Substitutions in a minibinder against a DUF2203 protein

The target, a DUF2203 domain-containing protein from unclassified Chloroflexota, presents helices and strands where nonpolar side chains lie among charged and polar ones. A binder must cover this mixed surface while compensating for the water it strips from polar groups. All structures and binding changes here are computed, not measured.

Target sequence: MPTFTRSQAEATLPKIRPLLEDLQRRKASYDRRPTDPVAQEINALLLEIARFGAEVKDPDKGLIDFRTTRRGREVYLCWQLGDGDRISYWHDLETGFAGRKLIED

Starting binder, 85 residues: MSKLLERLAEELKALGYEFEELTVTPVNEEGESRSFFVQVTFRGEDGSTLVVSLLMNRRELEENLDRFDIYFEDVMEEVRRIARQ

Predicted complex (target, then binder):
Amino acid sequence: MPTFTRSQAEATLPKIRPLLEDLQRRKASYDRRPTDPVAQEINALLLEIARFGAEVKDPDKGLIDFRTTRRGREVYLCWQLGDGDRISYWHDLETGFAGRKLIED
Amino acid sequence: MSKLLERLAEELKALGYEFEELTVTPVNEEGESRSFFVQVTFRGEDGSTLVVSLLMNRRELEENLDRFDIYFEDVMEEVRRIARQ
């Protein structure tokens, strides 16, 4: 799947959410005491999340983006732990989380 | 871990994705920055993209530099600069 609709991205969240929560916990442990086994666990989680098509942008916040098309151009759907069951935000490829905008469609 | 980027690139090439961009961000720079958050972008034949994020220590990053140097020269120069800080 090269790009996602909002609905397709939302459908991955029940499976990705527990992975992001685990990633967040293991990243906090790694920051306190970095060891190779914990780094390997983090990378296994990052790869598992990537197989759903989500791009992890901040493991500490559980922040992910999905590639989508909006009005003829490629942008990101943006979601993080705490956002709930809906993906409510998007941003351009270059602006990141700080430039995210509410989806009003 | 040292072979992870090579295996990923090979798997994605078999699926029609070619490397496009690598971005490196140091993690936990206050006194003990020992690793890097690496984002690798691949471009598919249909124009789609896929970004993979990985955590690497300095040694792992340097080993992957050796394998990707010829293909990612401009990006690798920036990665080497960050890795030596």
């Amino acid at each position: 799947m090269p790009t996602f609709t909002r609905s397709q991205a939302e459908a991955t969240l029940p499976k990705i959410r527990p992975l992001l929560e685990d990633l967040q916990r293991r990243k906090a442990s790694y920051d306190r005491r970095p060891t190779d086994p914990v780094a390997q666990e983090i990378n296994a989680l990052l790869l598992e999340i990537a197989r759903f098509g989500a791009e992890v942008k901040d493991p500490d916040k559980g922040l992910i983006d999905f590639r989508t098309t909006r009005r003829g151009r490629e942008v990101y759907l943006c979601w993080q732990l705490g956002d709930g069951d809906r993906i409510s935000y998007w941003h351009d490829l270059e602006t990141g989380f700080a430039g995210r905008k509410l989806i009003e469609d | 871990m040292s072979k992870l980027l090579e295996r990923l690139a090979e798997e994605l090439k078999a699926l029609g994705y070619e490397f496009e961009e690598l971005t490196v961000t140091p993690v936990n720079e206050e006194g003990e920055s020992r690793s890097f958050f690496v984002q690798v972008t691949f471009r598919g034949e249909d124009g789609s993209t896929l970004v993979v994020s990985l955590l690497m220590n300095r040694r792992e990053l340097e080993e992957n530099l050796d394998r990707f140097d010829i293909y990612f020269e401009d990006v690798m120069e920036e990665v080497r600069r960050i890795a030596r800080q």

Each design makes one substitution in the parent sequence, the best binder so far, and is compared with it.

1. Problem: Would L55E be a step backward? Solution: Yes, predicted binding worsens. In the binder's third strand, L55 rests against target Y30, A39 and I42, and its backbone hydrogen-bonds to target N43. Glutamate yields no reliable pose, probably because burying a charge there is costly.

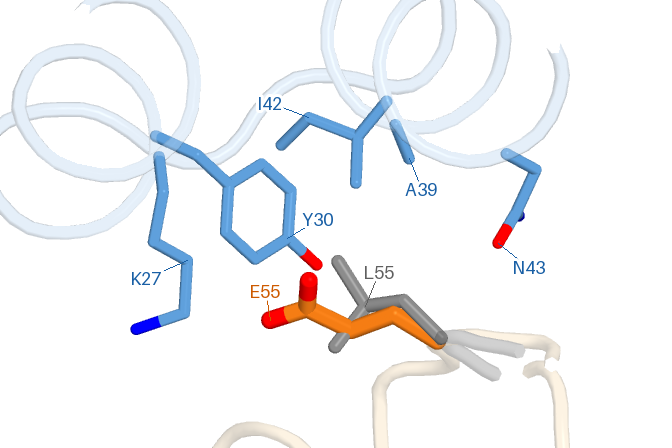
L55E overlaid on the parent pose, with the old side chain gray, the new one orange, and target Y30, A39, I42 and N43 blue. Dashes in these pictures mark polar contacts in a single prediction; the text counts only contacts that most of the models share.

2. Problem: Does Y17A make the binder stick better? Solution: No, predicted binding stays roughly where it was. Y17, in the first strand, only grazes target P2, and alanine has no lasting partner. Contacts elsewhere with target R67 and L47 disappear at little apparent cost.

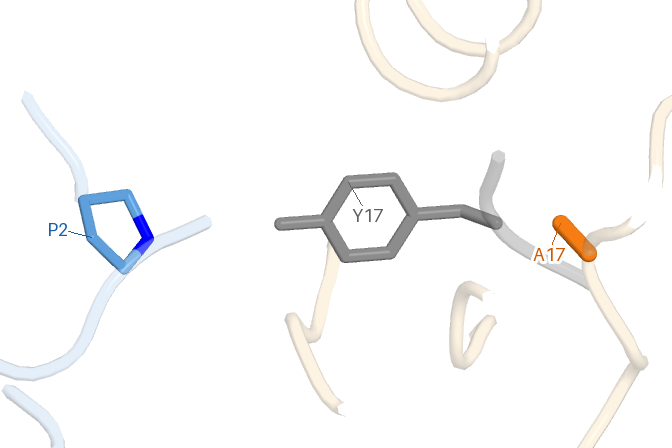
Y17A beside target P2.

3. Problem: Would V51M strengthen the binder's grip? Solution: Yes, the modelled grip strengthens greatly. This third-strand valine touches target E55, whereas methionine reaches both E55 and K57, and the pose shifts. Removing valine's branch near the backbone may let the binder settle better. V51M enters the parent sequence.

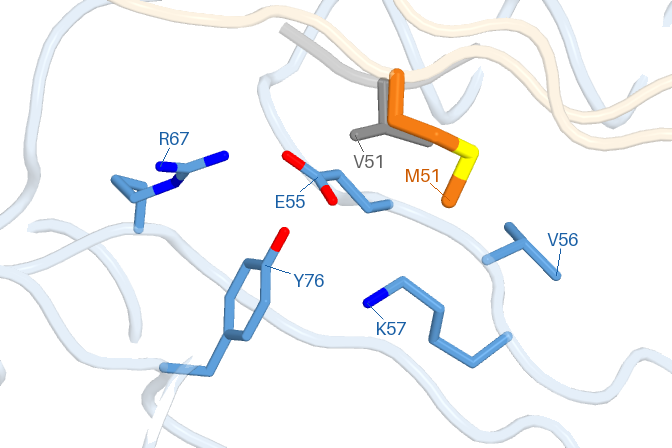
V51M with target E55, V56 and K57.

4. Problem: Is N28P an upgrade? Solution: No, a large predicted downgrade. Neither residue at this loop position steadily touches the target, yet contacts elsewhere with target Y30, A39 and L47 are lost, and binder R43 nears the like-charged target R67. Proline's constrained backbone may disturb the interface indirectly.

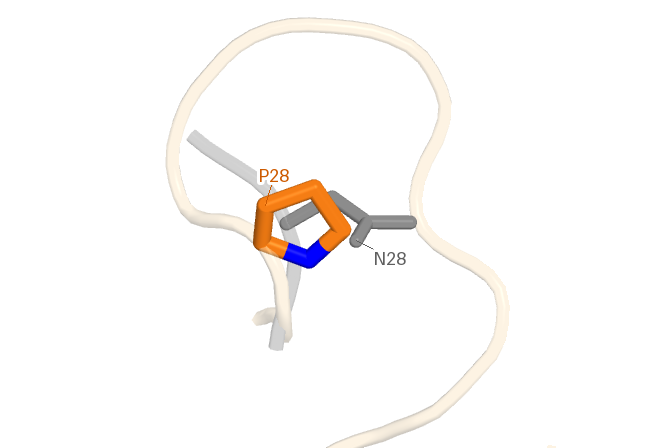
N28P, with no target residue near enough to draw.

5. Problem: Does L55V give tighter, looser or the same binding? Solution: Much looser, by prediction. Leucine's fit against target Y30, A39 and I42 gives way to an uncertain placement of the binder. Valine is also nonpolar, but probably too short for this patch.

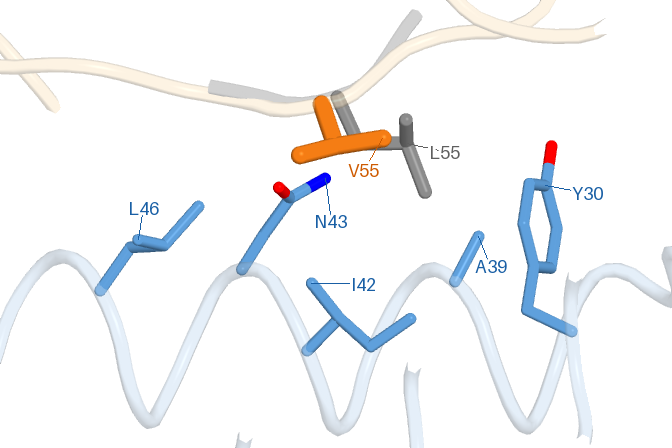
L55V with target Y30, A39, I42, N43 and L46.

6. Problem: Would Q39Y set this binder back? Solution: Yes, computed binding worsens. Q39, in the second strand, lightly brushes target V56 and K57. Tyrosine hydrogen-bonds to the K57 backbone, but binder S53 loses its bond to the V56 backbone. The bulky ring may disturb how the strands meet.

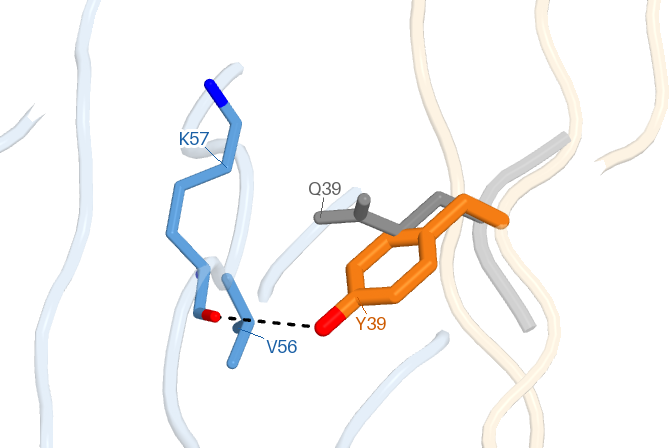
Q39Y beside target V56 and K57.

7. Problem: Does E60W help the binder stick? Solution: Yes, it improves predicted binding. E60, in the second helix, has no steady partner, while tryptophan lies against target D36, A39 and Q40. Target D36 also gains a hydrogen bond from binder N57 and a salt bridge with binder R59, though some packing elsewhere is lost. Both the broad ring and the removal of negative charge near that aspartate plausibly help. E60W is carried forward.

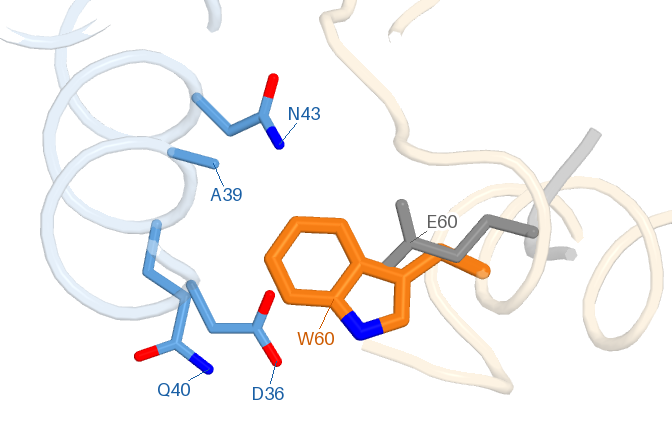
E60W with target D36, A39 and Q40.

8. Problem: Would L55V strengthen the grip with W60 present? Solution: No, the predicted grip weakens sharply. Leucine still meets target Y30, A39 and I42, and valine again leaves no dependable pose. The tryptophan apparently cannot compensate.

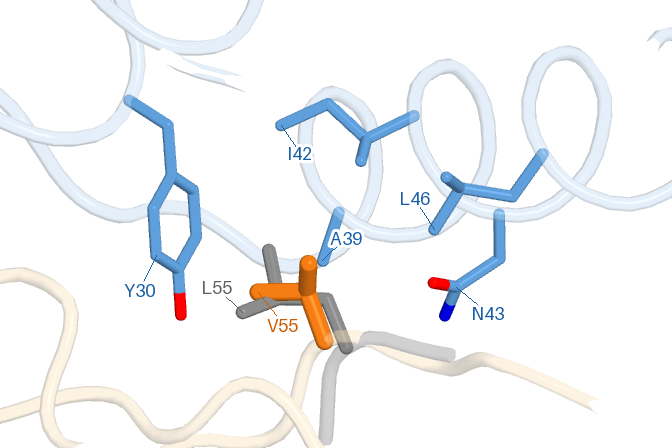
L55V among target Y30, A39, I42, N43 and L46.

9. Problem: Is E11R an upgrade? Solution: No, a severe downgrade is predicted. E11, in the first helix, forms a salt bridge with target R51. With arginine, no trustworthy pose emerges, probably because attraction turns into repulsion.

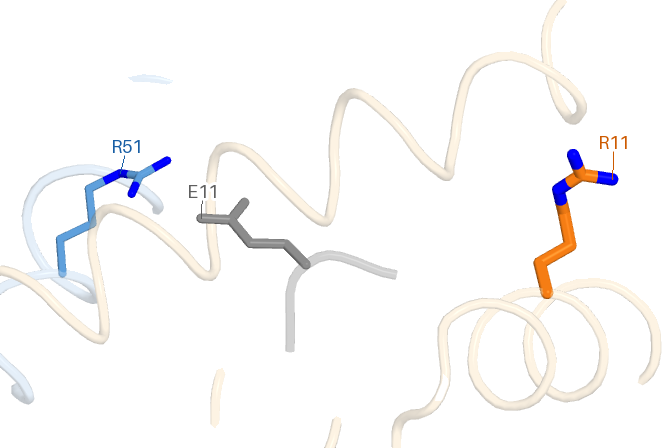
E11R overlaid on the parent pose beside target R51.

10. Problem: What is the verdict on V75A: tighter, looser or the same? Solution: Far looser in the model. V75, in the third helix, makes no steady target contact. Alanine touches target L47, while binder W60 leaves target Q40. These contacts hardly explain so large a loss; valine may support the binder's own fold.

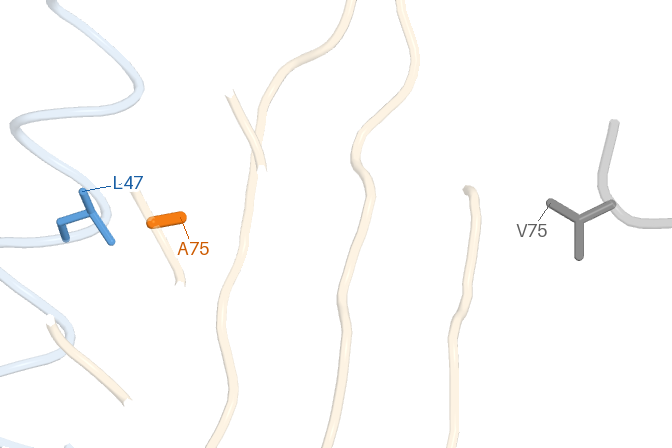
V75A near target L47, with the parent overlaid on the new pose.

11. Problem: Would L55I be a step backward? Solution: Yes, expected binding worsens. Isoleucine keeps target Y30, I42 and the backbone bond to target N43, but trades target A39 for K27. Since the two isomers match in size, the position of the branch seems to matter.

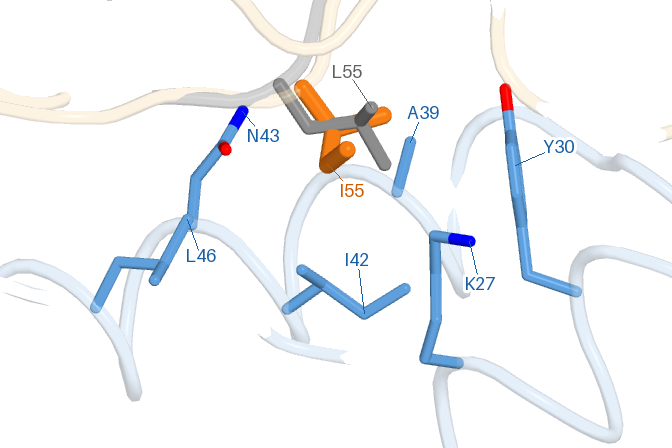
L55I with target K27, Y30, A39, I42 and N43.

12. Problem: Does L54Y make the binder hold on better? Solution: No, predicted binding is much worse. This third-strand leucine touches target L47, whereas tyrosine meets target N43. The pose shifts, and despite gains elsewhere, binder S35 loses its packing and hydrogen bond with target Y30. The larger ring may push the binder out of alignment.

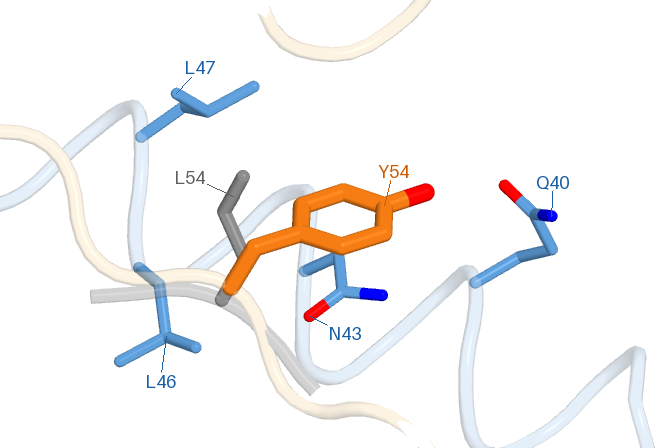
L54Y with target Q40, N43, L46 and L47.

13. Problem: Would N57P strengthen the grip? Solution: Yes, computed binding strengthens. Late in the third strand, a hydrogen bond to target D36 gives way to proline packing against target A39. Binder F37 regains target L46, and binder R43 forms a salt bridge with target E74 while nearing the like-charged R67. Proline may suit the small nonpolar alanine and steady the backbone before the second helix. N57P joins the parent sequence.

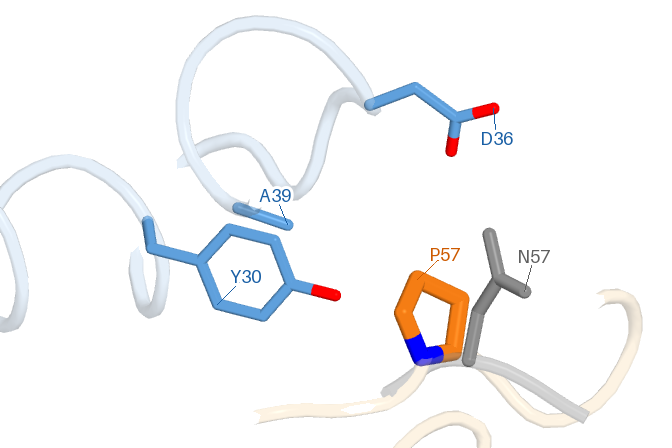
N57P with target Y30, D36 and A39.

14. Problem: Is Y71L an upgrade? Solution: No, a major downgrade in predicted binding. Y71, in the third helix, leans on target Q40 and hydrogen-bonds to target N43. Leucine only touches N43. Despite new contacts elsewhere, binder I82 loses target L47 and binder Q85 loses target R51. Tyrosine's ring and hydroxyl probably help position this helix.

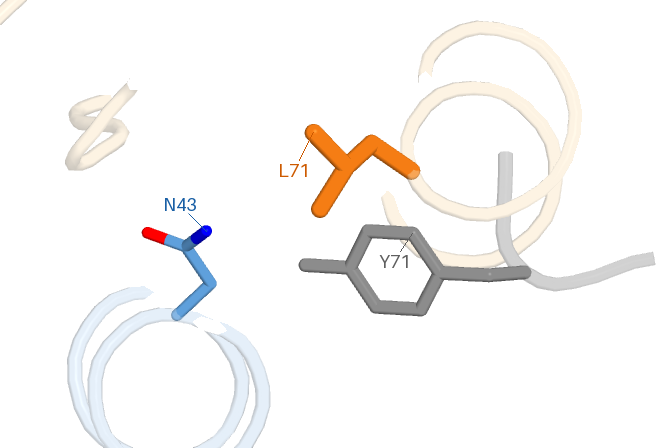
Y71L near target N43, with the parent overlaid on the new pose.

15. Problem: Is binding with L55K tighter, looser or the same? Solution: Much looser, as modelled. No convincing pose remains. Lysine has length, but its charged tip probably suits target Y30, A39 and I42 poorly compared with leucine's nonpolar end.

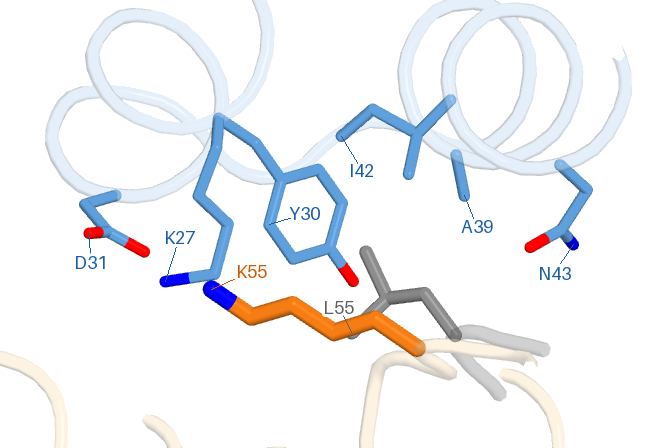
L55K overlaid on the parent pose near target Y30, D31, A39 and I42.

16. Problem: Would M51N be a step backward? Solution: No, the prediction is more like standing still. Methionine now touches only target E55, as does asparagine, suggesting that this position need not be hydrophobic. The parent sequence keeps M51.

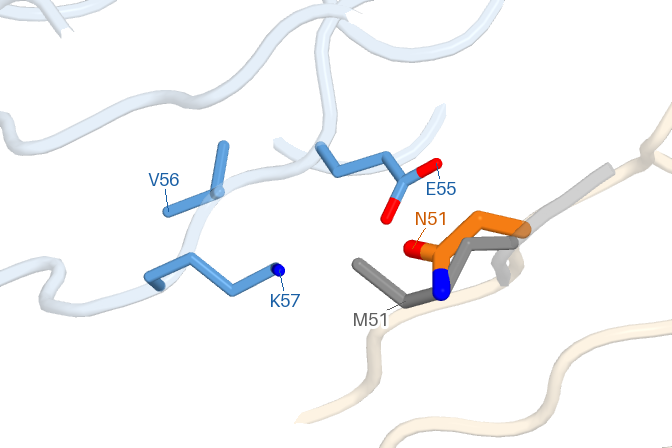
M51N with target E55, V56 and K57.

17. Problem: Does L55N make the binder stick better? Solution: No, it makes predicted binding far worse, with no reliable pose. Asparagine branches like leucine, but its polar amide is probably a poor partner for target Y30, A39 and I42.

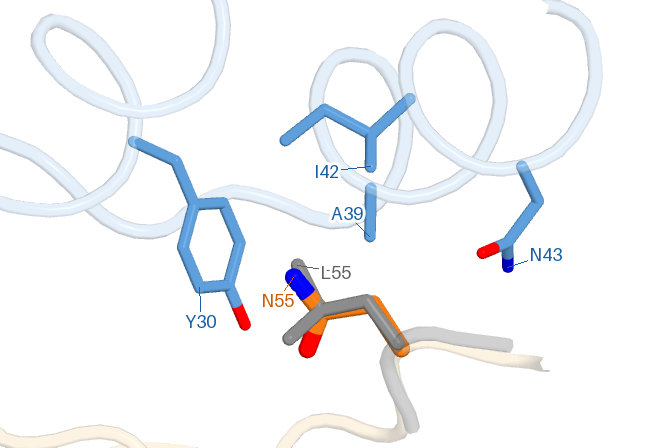
L55N overlaid on the parent pose near target Y30, A39, I42 and N43.

The best design combines V51M, E60W and N57P and is predicted to bind far better than the start.

Final sequence: MSKLLERLAEELKALGYEFEELTVTPVNEEGESRSFFVQVTFRGEDGSTLMVSLLMPRRWLEENLDRFDIYFEDVMEEVRRIARQ

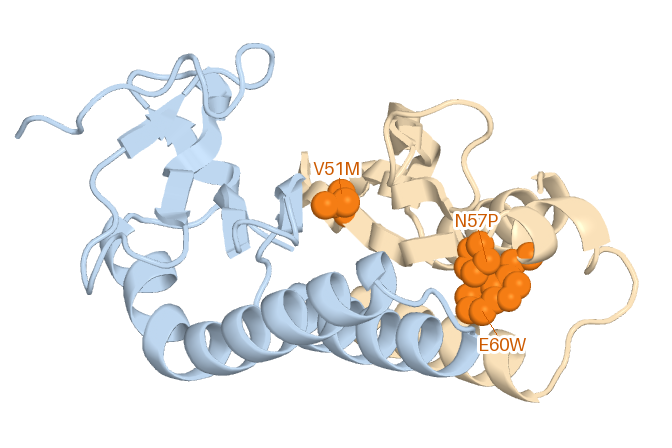
The final complex, with the target pale blue, the binder pale orange and the substituted side chains as orange spheres.

The predictions favor leucine at binder position 55, against target Y30, A39 and I42; the charged, polar, shorter and differently branched replacements all fare worse. Nearby, they favor proline at 57 against target A39 and tryptophan at 60 over target D36 and Q40. They also prefer leucine to tyrosine at 54, a hydrogen-bonding aromatic at 71 for target Q40 and N43, and methionine or asparagine at 51 beside target E55.

In the final model, binder F37 covers target L46, V56 and P59, and binder R43, R59 and E78 pair with target E74, D36 and R51 respectively, though no substitution tests these positions. The predictions argue against tyrosine at binder position 39, charge reversal at 11, proline at 28 and alanine at 75, even though the original residues at the last two make no steady contact with the target.